Q: The target is the archaeal large ribosomal subunit protein uL29: MAILRSKEIRDKKMKARESSMIDLKRELAKLNSQKASGRIPENSGKIREIRRTVARILTINKEEVTSK

The starting binder is an antibody Fv: VH: QVQLPESGPRLVKPSETLSLTCSVSGESITSSRAYWTWIRQHPGKGLEWIGNIRDSGITNYSPSLKTRLTISIDTSKNQFYLRLNSATAADTAVYYCARFLLGYSPDEDPVLGLDVWGQGTTVTVSS VL: DIVMTQSPLSLPVTPGEPASISCRSSQSLTIFKGFSWLDWYLQKPGQSPQLLIYLDFFQASGVPDRFSGSGSGTYFTLKISRVEAEDVGVYYCMQSVGRTSTFGQGTKVEIK

This is the structural model for those sequences.
């Protein structure tokens, strides 16, 4: 489901958000290295999904910071 | 494709108000999650972030300009505005409007940053 | 207010060689351990700036793979694996951690 799940993200504890972000960044670095070397094709969907998850989390964080 | 032309007077006298308009075309100013942003660049210098506004009217201003600065929005005209009171020669710069996108949607790759910029307009503050 | 300091301020390069630009912040830009509100922009001669990297890591649309960002906390690096003539211009880092943003001073990259 590509629909925004902002309430679920807002309900997560900060520590859980942090753990997820570390793992996502590590996975992205691995996938981007593979893509840069020309071993591209099947990583594109996974990179896009990780990007969407990161964007979701950080958008919610930004909105929380600026709504105060 | 989204475009952000800047417009307004090119010459402003000292102590008067510097006023600029950013006209958003290619999308409604309310249709994306964005901070509509003003940035300037002094002659031969780097970029300086001025401030932004959401379609809700919530603003954020650079502390160095905050006391003279007003950013406003008119969603019915698809425009947002910069007003900088008590202009001095130090306000001479190229002024840009830009979109800080908080972009995530089912149909597009996400972007979080100043992804669209206007072409810039030069404002000179001189007697 | 978060101060952003770039190094070097001027970077003469030879096409085909790697290049690296650093950006240091007066406060941590990391929101969660892993990602930071740190962007990189390029202003080519006579043009408006364009987004290269956002969240210290992600390439913006249409940006060649030779551009990469890395870093955390208060220290960030933009790398160009093989400089091309079209890469000349001024590079800026920008932080967006809180309500306001701050640019670095810029790094002018030019062919020597």
């Amino acid at each position: 489901m590509a629909i925004l799940r902002s309430k679920e993200i807002r309900d997560k504890k900060m520590k859980a958000r942090e753990s997820s972000m570390i793992d996502l960044k590590r996975e992205l670095a691995k996938l981007n290295s593979q893509k840069a070397s020309g071993r591209i094709p099947e990583n594109s969907g996974k990179i896009r999904e990780i990007r969407r998850t990161v964007a979701r989390i950080l958008t919610i964080n930004k909105e929380e910071v600026t709504s105060k | 494709q989204v475009q952000l032309p800047e417009s307004g007077p090119r010459l402003v006298k000292p102590s008067e108000t510097l006023s600029l308009t950013c006209s958003v075309s290619g999308e409604s100013i309310t249709s994306s999650r964005a901070y509509w942003t003003w940035i300037r660049q002094h002659p031969g210098k780097g970029l300086e972030w001025i401030g932004n506004i959401r379609d809700s009217g919530i603003t954020n201003y650079s502390p160095s300009l905050k006391t003279r600065l007003t950013i406003s929005i008119d969603t019915s005209k698809n425009q947002f505005y910069l007003r900088l009171n008590s202009a001095t020669a130090a306000d001479t710069a190229v002024y840009y409007c830009a979109r800080f996108l908080l972009g995530y949607s089912p149909d597009e790759d996400p972007v979080l940053g100043l992804d669209v910029w206007g072409q810039g307009t030069t404002v000179t503050v001189s007697s | 207010d978060i101060v952003m300091t770039q190094s070097p301020l001027s970077l003469p390069v030879t096409p085909g060689e790697p290049a690296s630009i650093s950006c240091r912040s007066s406060q941590s830009l990391t929101i969660f351990k892993g990602f930071s509100w740190l962007d990189w922009y390029l202003q080519k001669p006579g043009q408006s700036p364009q987004l290269l990297i956002y969240l210290d890591f992600f390439q913006a649309s249409g940006v060649p793979d030779r551009f990469s960002g890395s870093g955390s906390g208060t220290y960030f690096t933009l790398k160009i694996s093989r400089v091309e003539a079209e890469d000349v211009g001024v590079y800026y880092c920008m932080q967006s951690v809180g309500r306001t943003s701050t640019f670095g001073q810029g790094t002018k990259v030019e062919i020597k």

Where do they meet?

A: Mostly along target helices, from Met14 to Leu28 and from Arg48 onward. The light chain covers a hydrophobic patch around Met21 and Leu58, while heavy CDR3 lies along Arg48 to Lys62. H: and L: mark the binder's heavy and light chains, each numbered sequentially; unprefixed residues are the target's. Structures and binding effects alike are computed, not measured.

Q: Does L:W37E/L:D56E damage the interface?

A: Yes, binding likely suffers. L:Trp37 rests against Leu58 and Lys62, and L:Asp56 pairs with Lys25; the variant has no reliable pose. Replacing a large ring with a charge beside Leu58 is a plausible cause, but the edits are not separated.

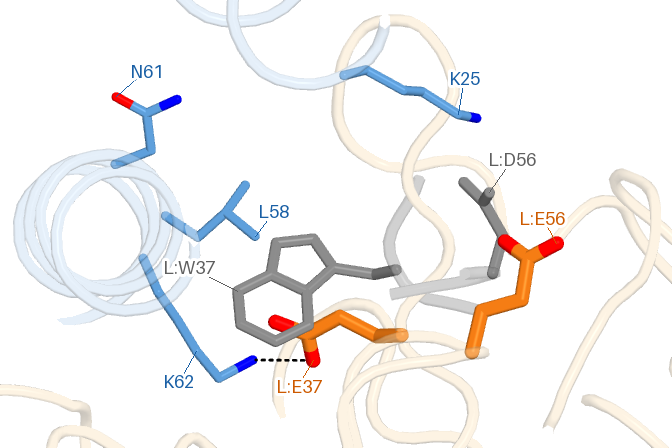
L:W37E/L:D56E near Lys25, Leu58, Asn61 and Lys62, with old side chains gray, new ones orange and target residues blue. Each close-up shows one of several predicted models, with close polar atoms joined by dashes; a bond that most other predictions lack is treated as absent in the text.

Q: Is L:Y54L an improvement or a regression?

A: Neither; it is predicted to perform on par. Neither side chain at this framework position keeps a steady target contact. The starting design remains the incumbent, the best so far.

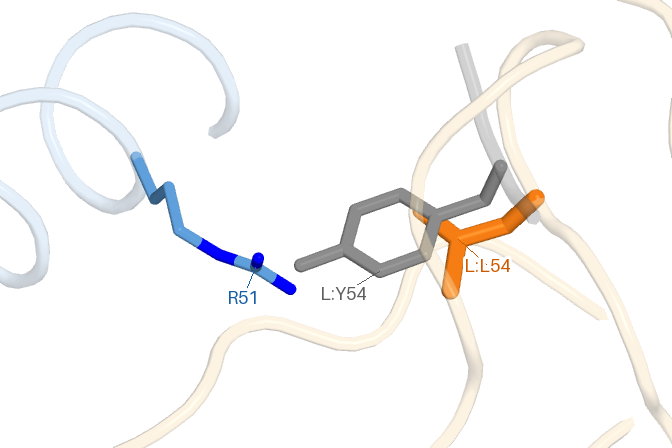
L:Y54L near Arg51.

Q: Would you expect H:P106H/L:V97L to loosen the hold?

A: No, it is predicted to tighten it, and this becomes the incumbent. H:His106 keeps proline's backbone hydrogen bond to Arg52, and L:Leu97, like valine, only grazes Lys62. Elsewhere, L:Tyr54 and L:Gln59 gain hydrogen bonds to Arg51, and H:Leu102 reaches Glu63. The benefit may be indirect, and neither edit can claim it alone.

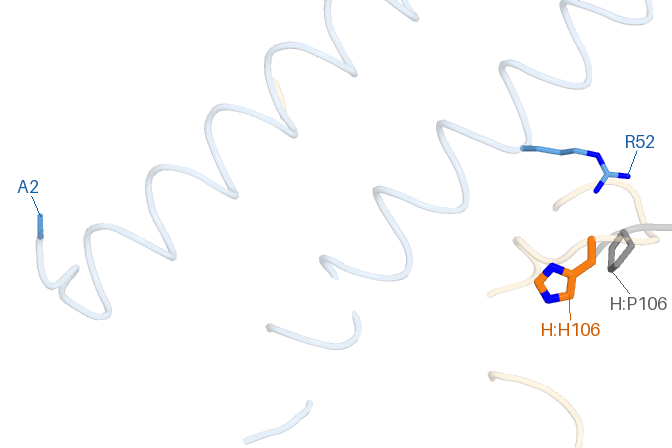
H:P106H near Ala2 and Arg52.

Q: After H:H106P/H:E108S, does the binder attach better?

A: No, about as before in the model, so the incumbent stays. The restored proline lacks histidine's backbone bond to Arg52, which H:Ser108, like glutamate, only brushes. This part of CDR3 seems tolerant.

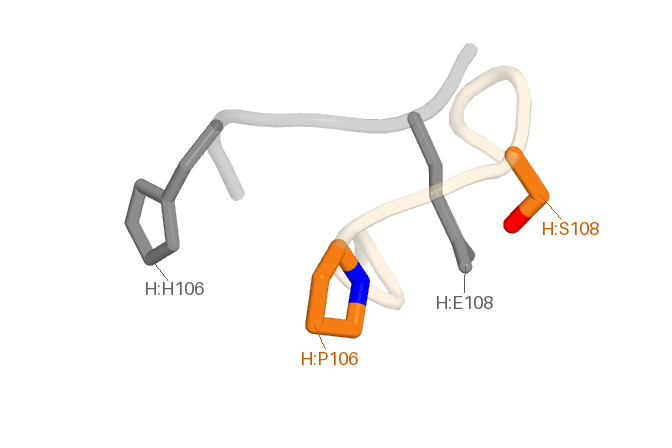
H:H106P/H:E108S, with the old binder laid onto the new pose and no target residue close enough to draw.

Q: Does H:D107Q harm the interface?

A: No, binding likely holds, and the incumbent stays. H:Asp107 scarcely meets Arg52 and glutamine makes no lasting contact, so the charge appears dispensable.

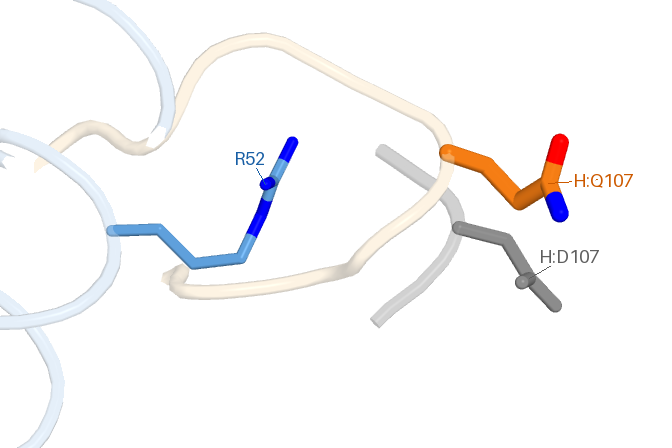
H:D107Q near Arg52.

Q: Is L:R99K a gain or a loss?

A: Neither; predicted binding is level, leaving the incumbent in place. Lysine still lies against Thr66 but lacks arginine's hydrogen bond to its backbone. The L:Lys33 salt bridge to Glu18 also goes, apparently at little cost.

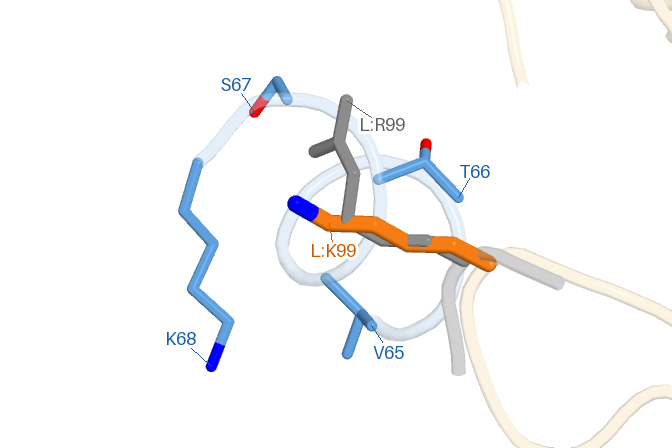
L:R99K near Val65, Thr66, Ser67 and Lys68.

Q: Would H:L112F/L:I31F weaken the grip?

A: Yes, it is expected to loosen. H:Phe112 adds Thr59 to leucine's contacts with Ala55 and Leu58, and L:Phe31 presses on Leu58 and Asn61, which isoleucine only skims. But H:Tyr35 loses Lys62, H:Leu102 loses Thr59 and L:Lys33 loses Glu18. The added bulk may displace neighbors, and the pair is dropped.

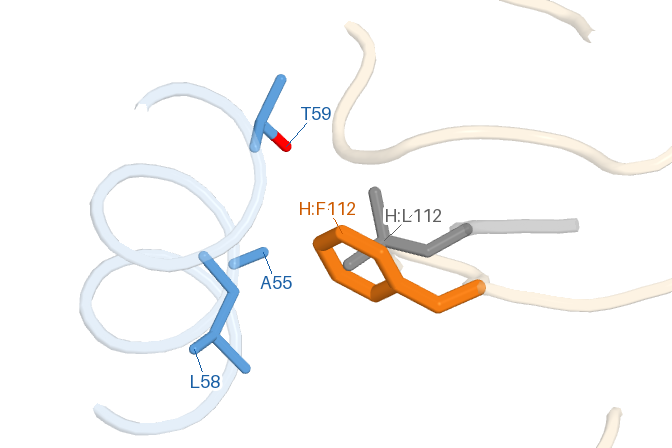
H:L112F near Ala55, Leu58 and Thr59.

Q: Does the binder attach better with L:F32Y?

A: Yes, far better by prediction, making this the incumbent. The CDR1 ring stays among Met14, Arg17, Glu18, Met21, Ile57 and Asn61, though it leaves Leu58, and its new hydroxyl allows a hydrogen bond to Arg17. L:Trp37 also gains one to Asn61, while some heavy-chain contacts lapse. Tyrosine probably suits a pocket with both greasy and polar walls.

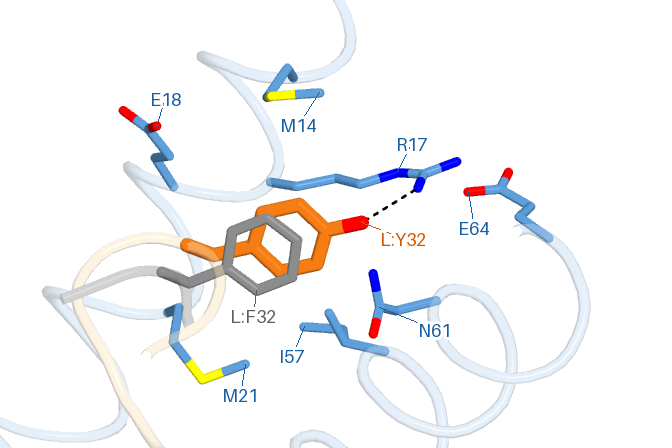
L:F32Y among Met14, Arg17, Glu18, Met21, Ile57, Asn61 and Glu64.

Q: Does L:G34F damage the interface?

A: Yes, binding likely suffers, so glycine stays. Its backbone hydrogen bond to Lys25 gives way to ring packing, while L:Lys33 loses Ile22 and L:Phe35 loses Lys25. The heavy chain recovers some contacts, but the large ring may unsettle light CDR1.

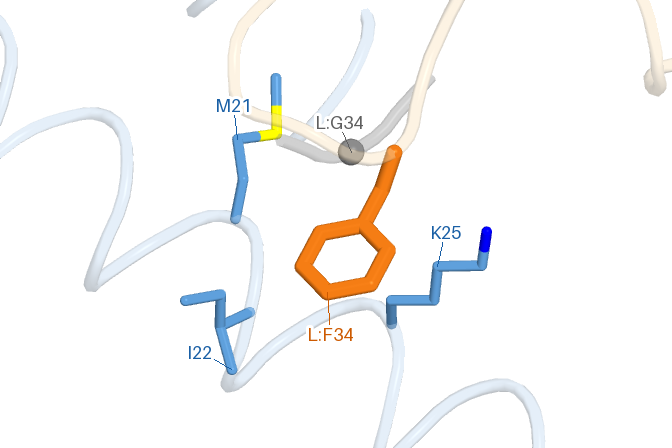
L:G34F near Met21, Ile22 and Lys25.

Q: Is H:L112F/L:G98I an advance or a setback?

A: A large predicted setback, and it is discarded. H:Phe112 touches Leu58 as well as Ala55, and L:Ile98 keeps glycine's backbone bond to Lys62. However, H:Arg33 slips off Glu63, H:Tyr35 off Lys62 and L:Gln59 off Arg51. Crowding is plausible, though either edit could be responsible.

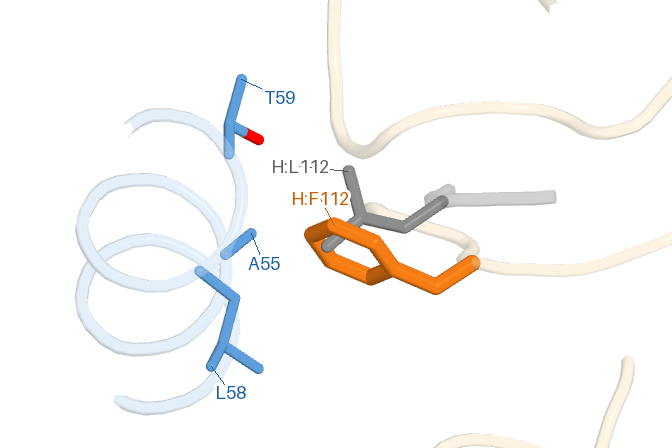
H:L112F near Ala55, Leu58 and Thr59.

Q: Would you expect H:I58Y/L:S96G to loosen the hold?

A: Yes, it loosens in the model, so the incumbent stands. H:Tyr58 lies against Thr66 and Ser67, where isoleucine hardly reaches Thr66, and L:Gly96 retains serine's backbone bond to Lys62. L:Ile31 loses Asn61, but other contacts grow, so they do not readily explain the decline.

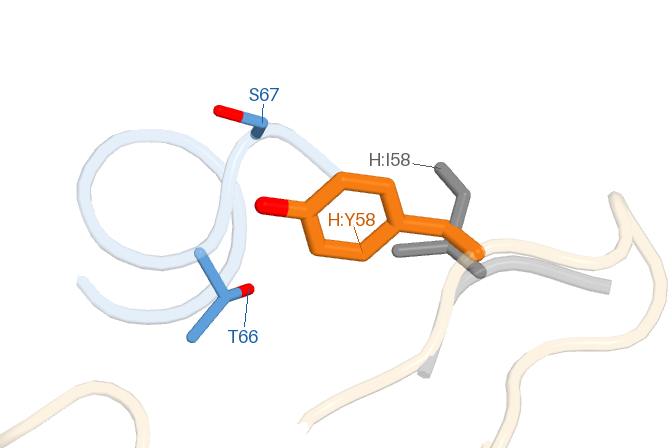
H:I58Y near Thr66 and Ser67.

Q: After L:L55F, does the binder attach better?

A: No, it is predicted to attach far less well, and leucine stays. Both side chains meet Leu58; H:Leu112 gains contacts and H:Arg33 loses its packing on Glu63. That hardly accounts for so large a drop, though a rigid ring may fit this CDR2 position poorly.

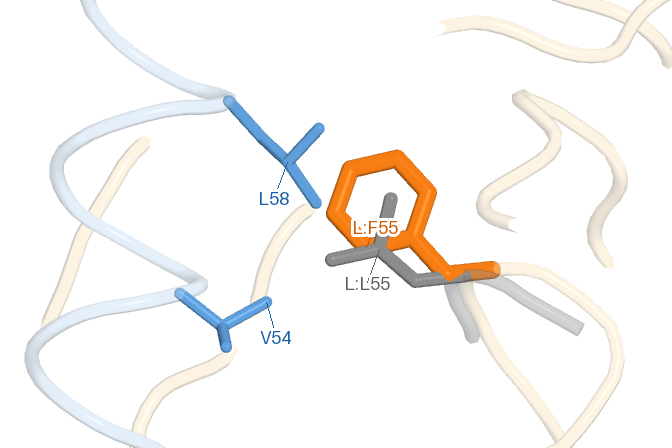
L:L55F near Val54 and Leu58.

Q: Does L:W37T/L:L97Y harm the interface?

A: Yes, binding likely suffers badly, and the pair is rejected. No dependable pose remains. L:Leu97 only brushes Lys62 and Val65, whereas L:Trp37 covers Leu58 and Lys62 and bonds to Asn61, making its loss the likelier cause.

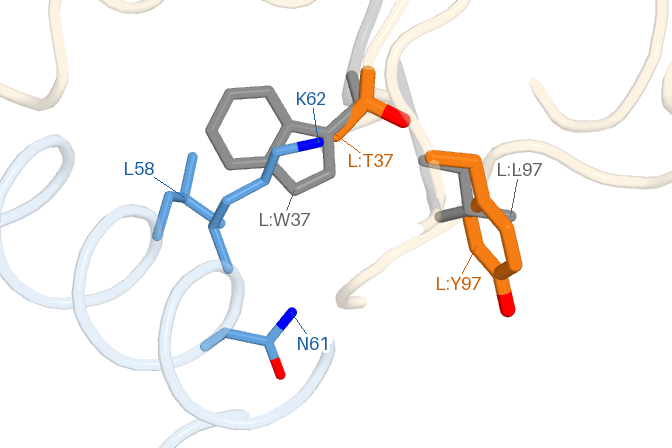
L:W37T/L:L97Y near Leu58, Asn61 and Lys62.

Q: Is L:W37D an improvement or a regression?

A: A large predicted regression, again without a trustworthy pose, so tryptophan stays. This step isolates the position. Aspartate could in principle pair with Lys62, but presumably cannot replace the broad ring shielding Leu58.

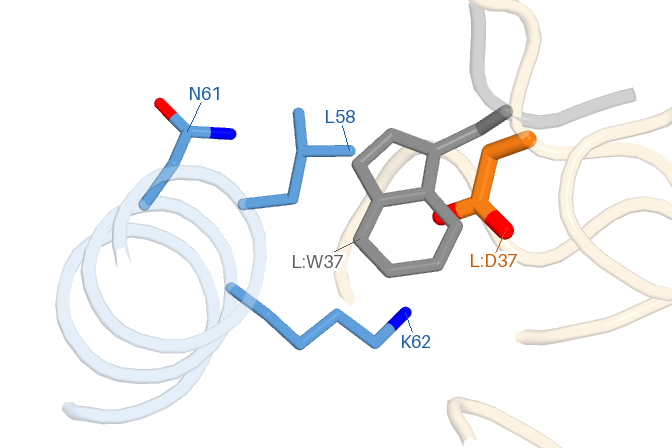
L:W37D near Leu58, Asn61 and Lys62.

Q: Would L:G34V/L:L55I weaken the grip?

A: No, it is expected to tighten, giving a new incumbent. L:Val34 keeps the backbone bond to Lys25 and adds packing on Met21, Ile22 and Lys25, while L:Ile55 preserves the Leu58 contact. H:Arg54 also regains a salt bridge to Glu63, though a few packing contacts fade. Valine may fill space that phenylalanine overfills, but the credit belongs to the pair.

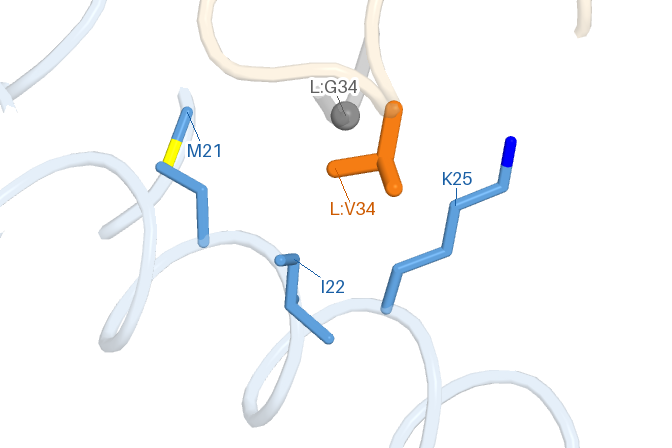
L:G34V near Met21, Ile22 and Lys25.

Q: Does the binder attach better with L:R99Y?

A: No, about as before by prediction, so arginine stays. Tyrosine keeps the packing on Thr66 without the hydrogen bonds to the Thr66 and Lys68 backbone. As with lysine, those bonds seem to matter little.

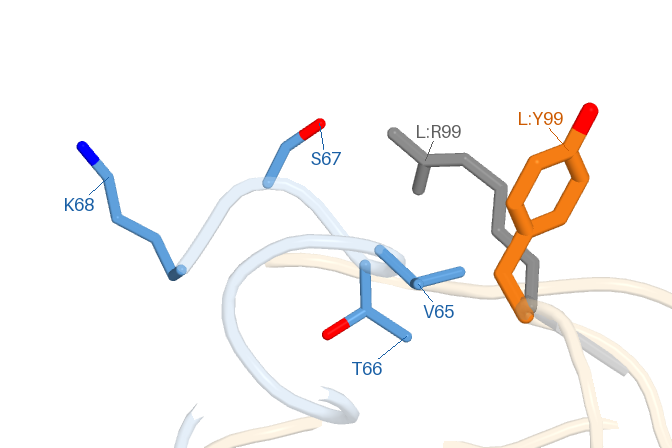
L:R99Y near Val65, Thr66, Ser67 and Lys68.

Q: Which design comes out best?

A: The one carrying H:P106H/L:F32Y/L:G34V/L:L55I/L:V97L, predicted to bind far better than the start: VH: QVQLPESGPRLVKPSETLSLTCSVSGESITSSRAYWTWIRQHPGKGLEWIGNIRDSGITNYSPSLKTRLTISIDTSKNQFYLRLNSATAADTAVYYCARFLLGYSHDEDPVLGLDVWGQGTTVTVSS VL: DIVMTQSPLSLPVTPGEPASISCRSSQSLTIYKVFSWLDWYLQKPGQSPQLLIYIDFFQASGVPDRFSGSGSGTYFTLKISRVEAEDVGVYYCMQSLGRTSTFGQGTKVEIK

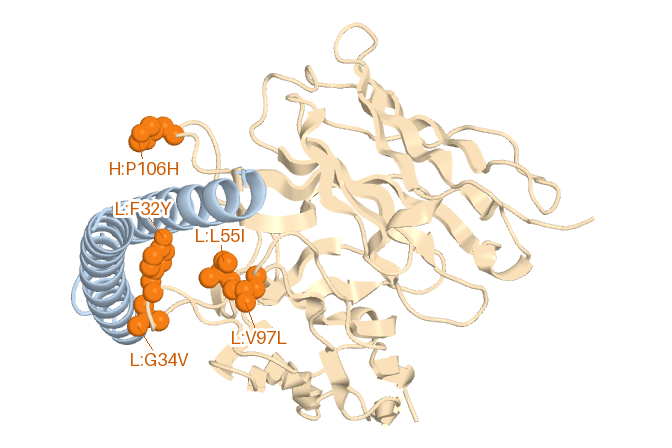
The whole final complex, with the target pale blue, the binder pale orange and side chains that differ from the start as orange spheres.

Q: What does this target want from a binder?

A: The predictions favor closely fitted hydrophobic cover around Met21 and Leu58, edged with hydrogen bonds. The clearest preferences are L:Tyr32, bonding to Arg17, and L:Trp37, spanning Leu58, Asn61 and Lys62. Compact aliphatic side chains, L:Val34 and L:Ile55, are favored together.

The modelled interface also uses L:Phe35, L:Phe57 and L:Phe58 on the patch extending to Leu28 and Val54, backbone bonds to Arg52 and Lys62, and salt bridges from H:Asp109 to Arg48 and from H:Arg33 and H:Arg54 to Glu63, though no step tests these directly. H:Asp107 and L:Arg99 tolerate the replacements tried.

The predictions argue against small or acidic replacements for L:Trp37 and against phenylalanine at L:34 or L:55. Phenylalanine at H:112 is suspect too, although it only appears in pairs. Extra contact from a bigger side chain does not by itself mean better predicted binding.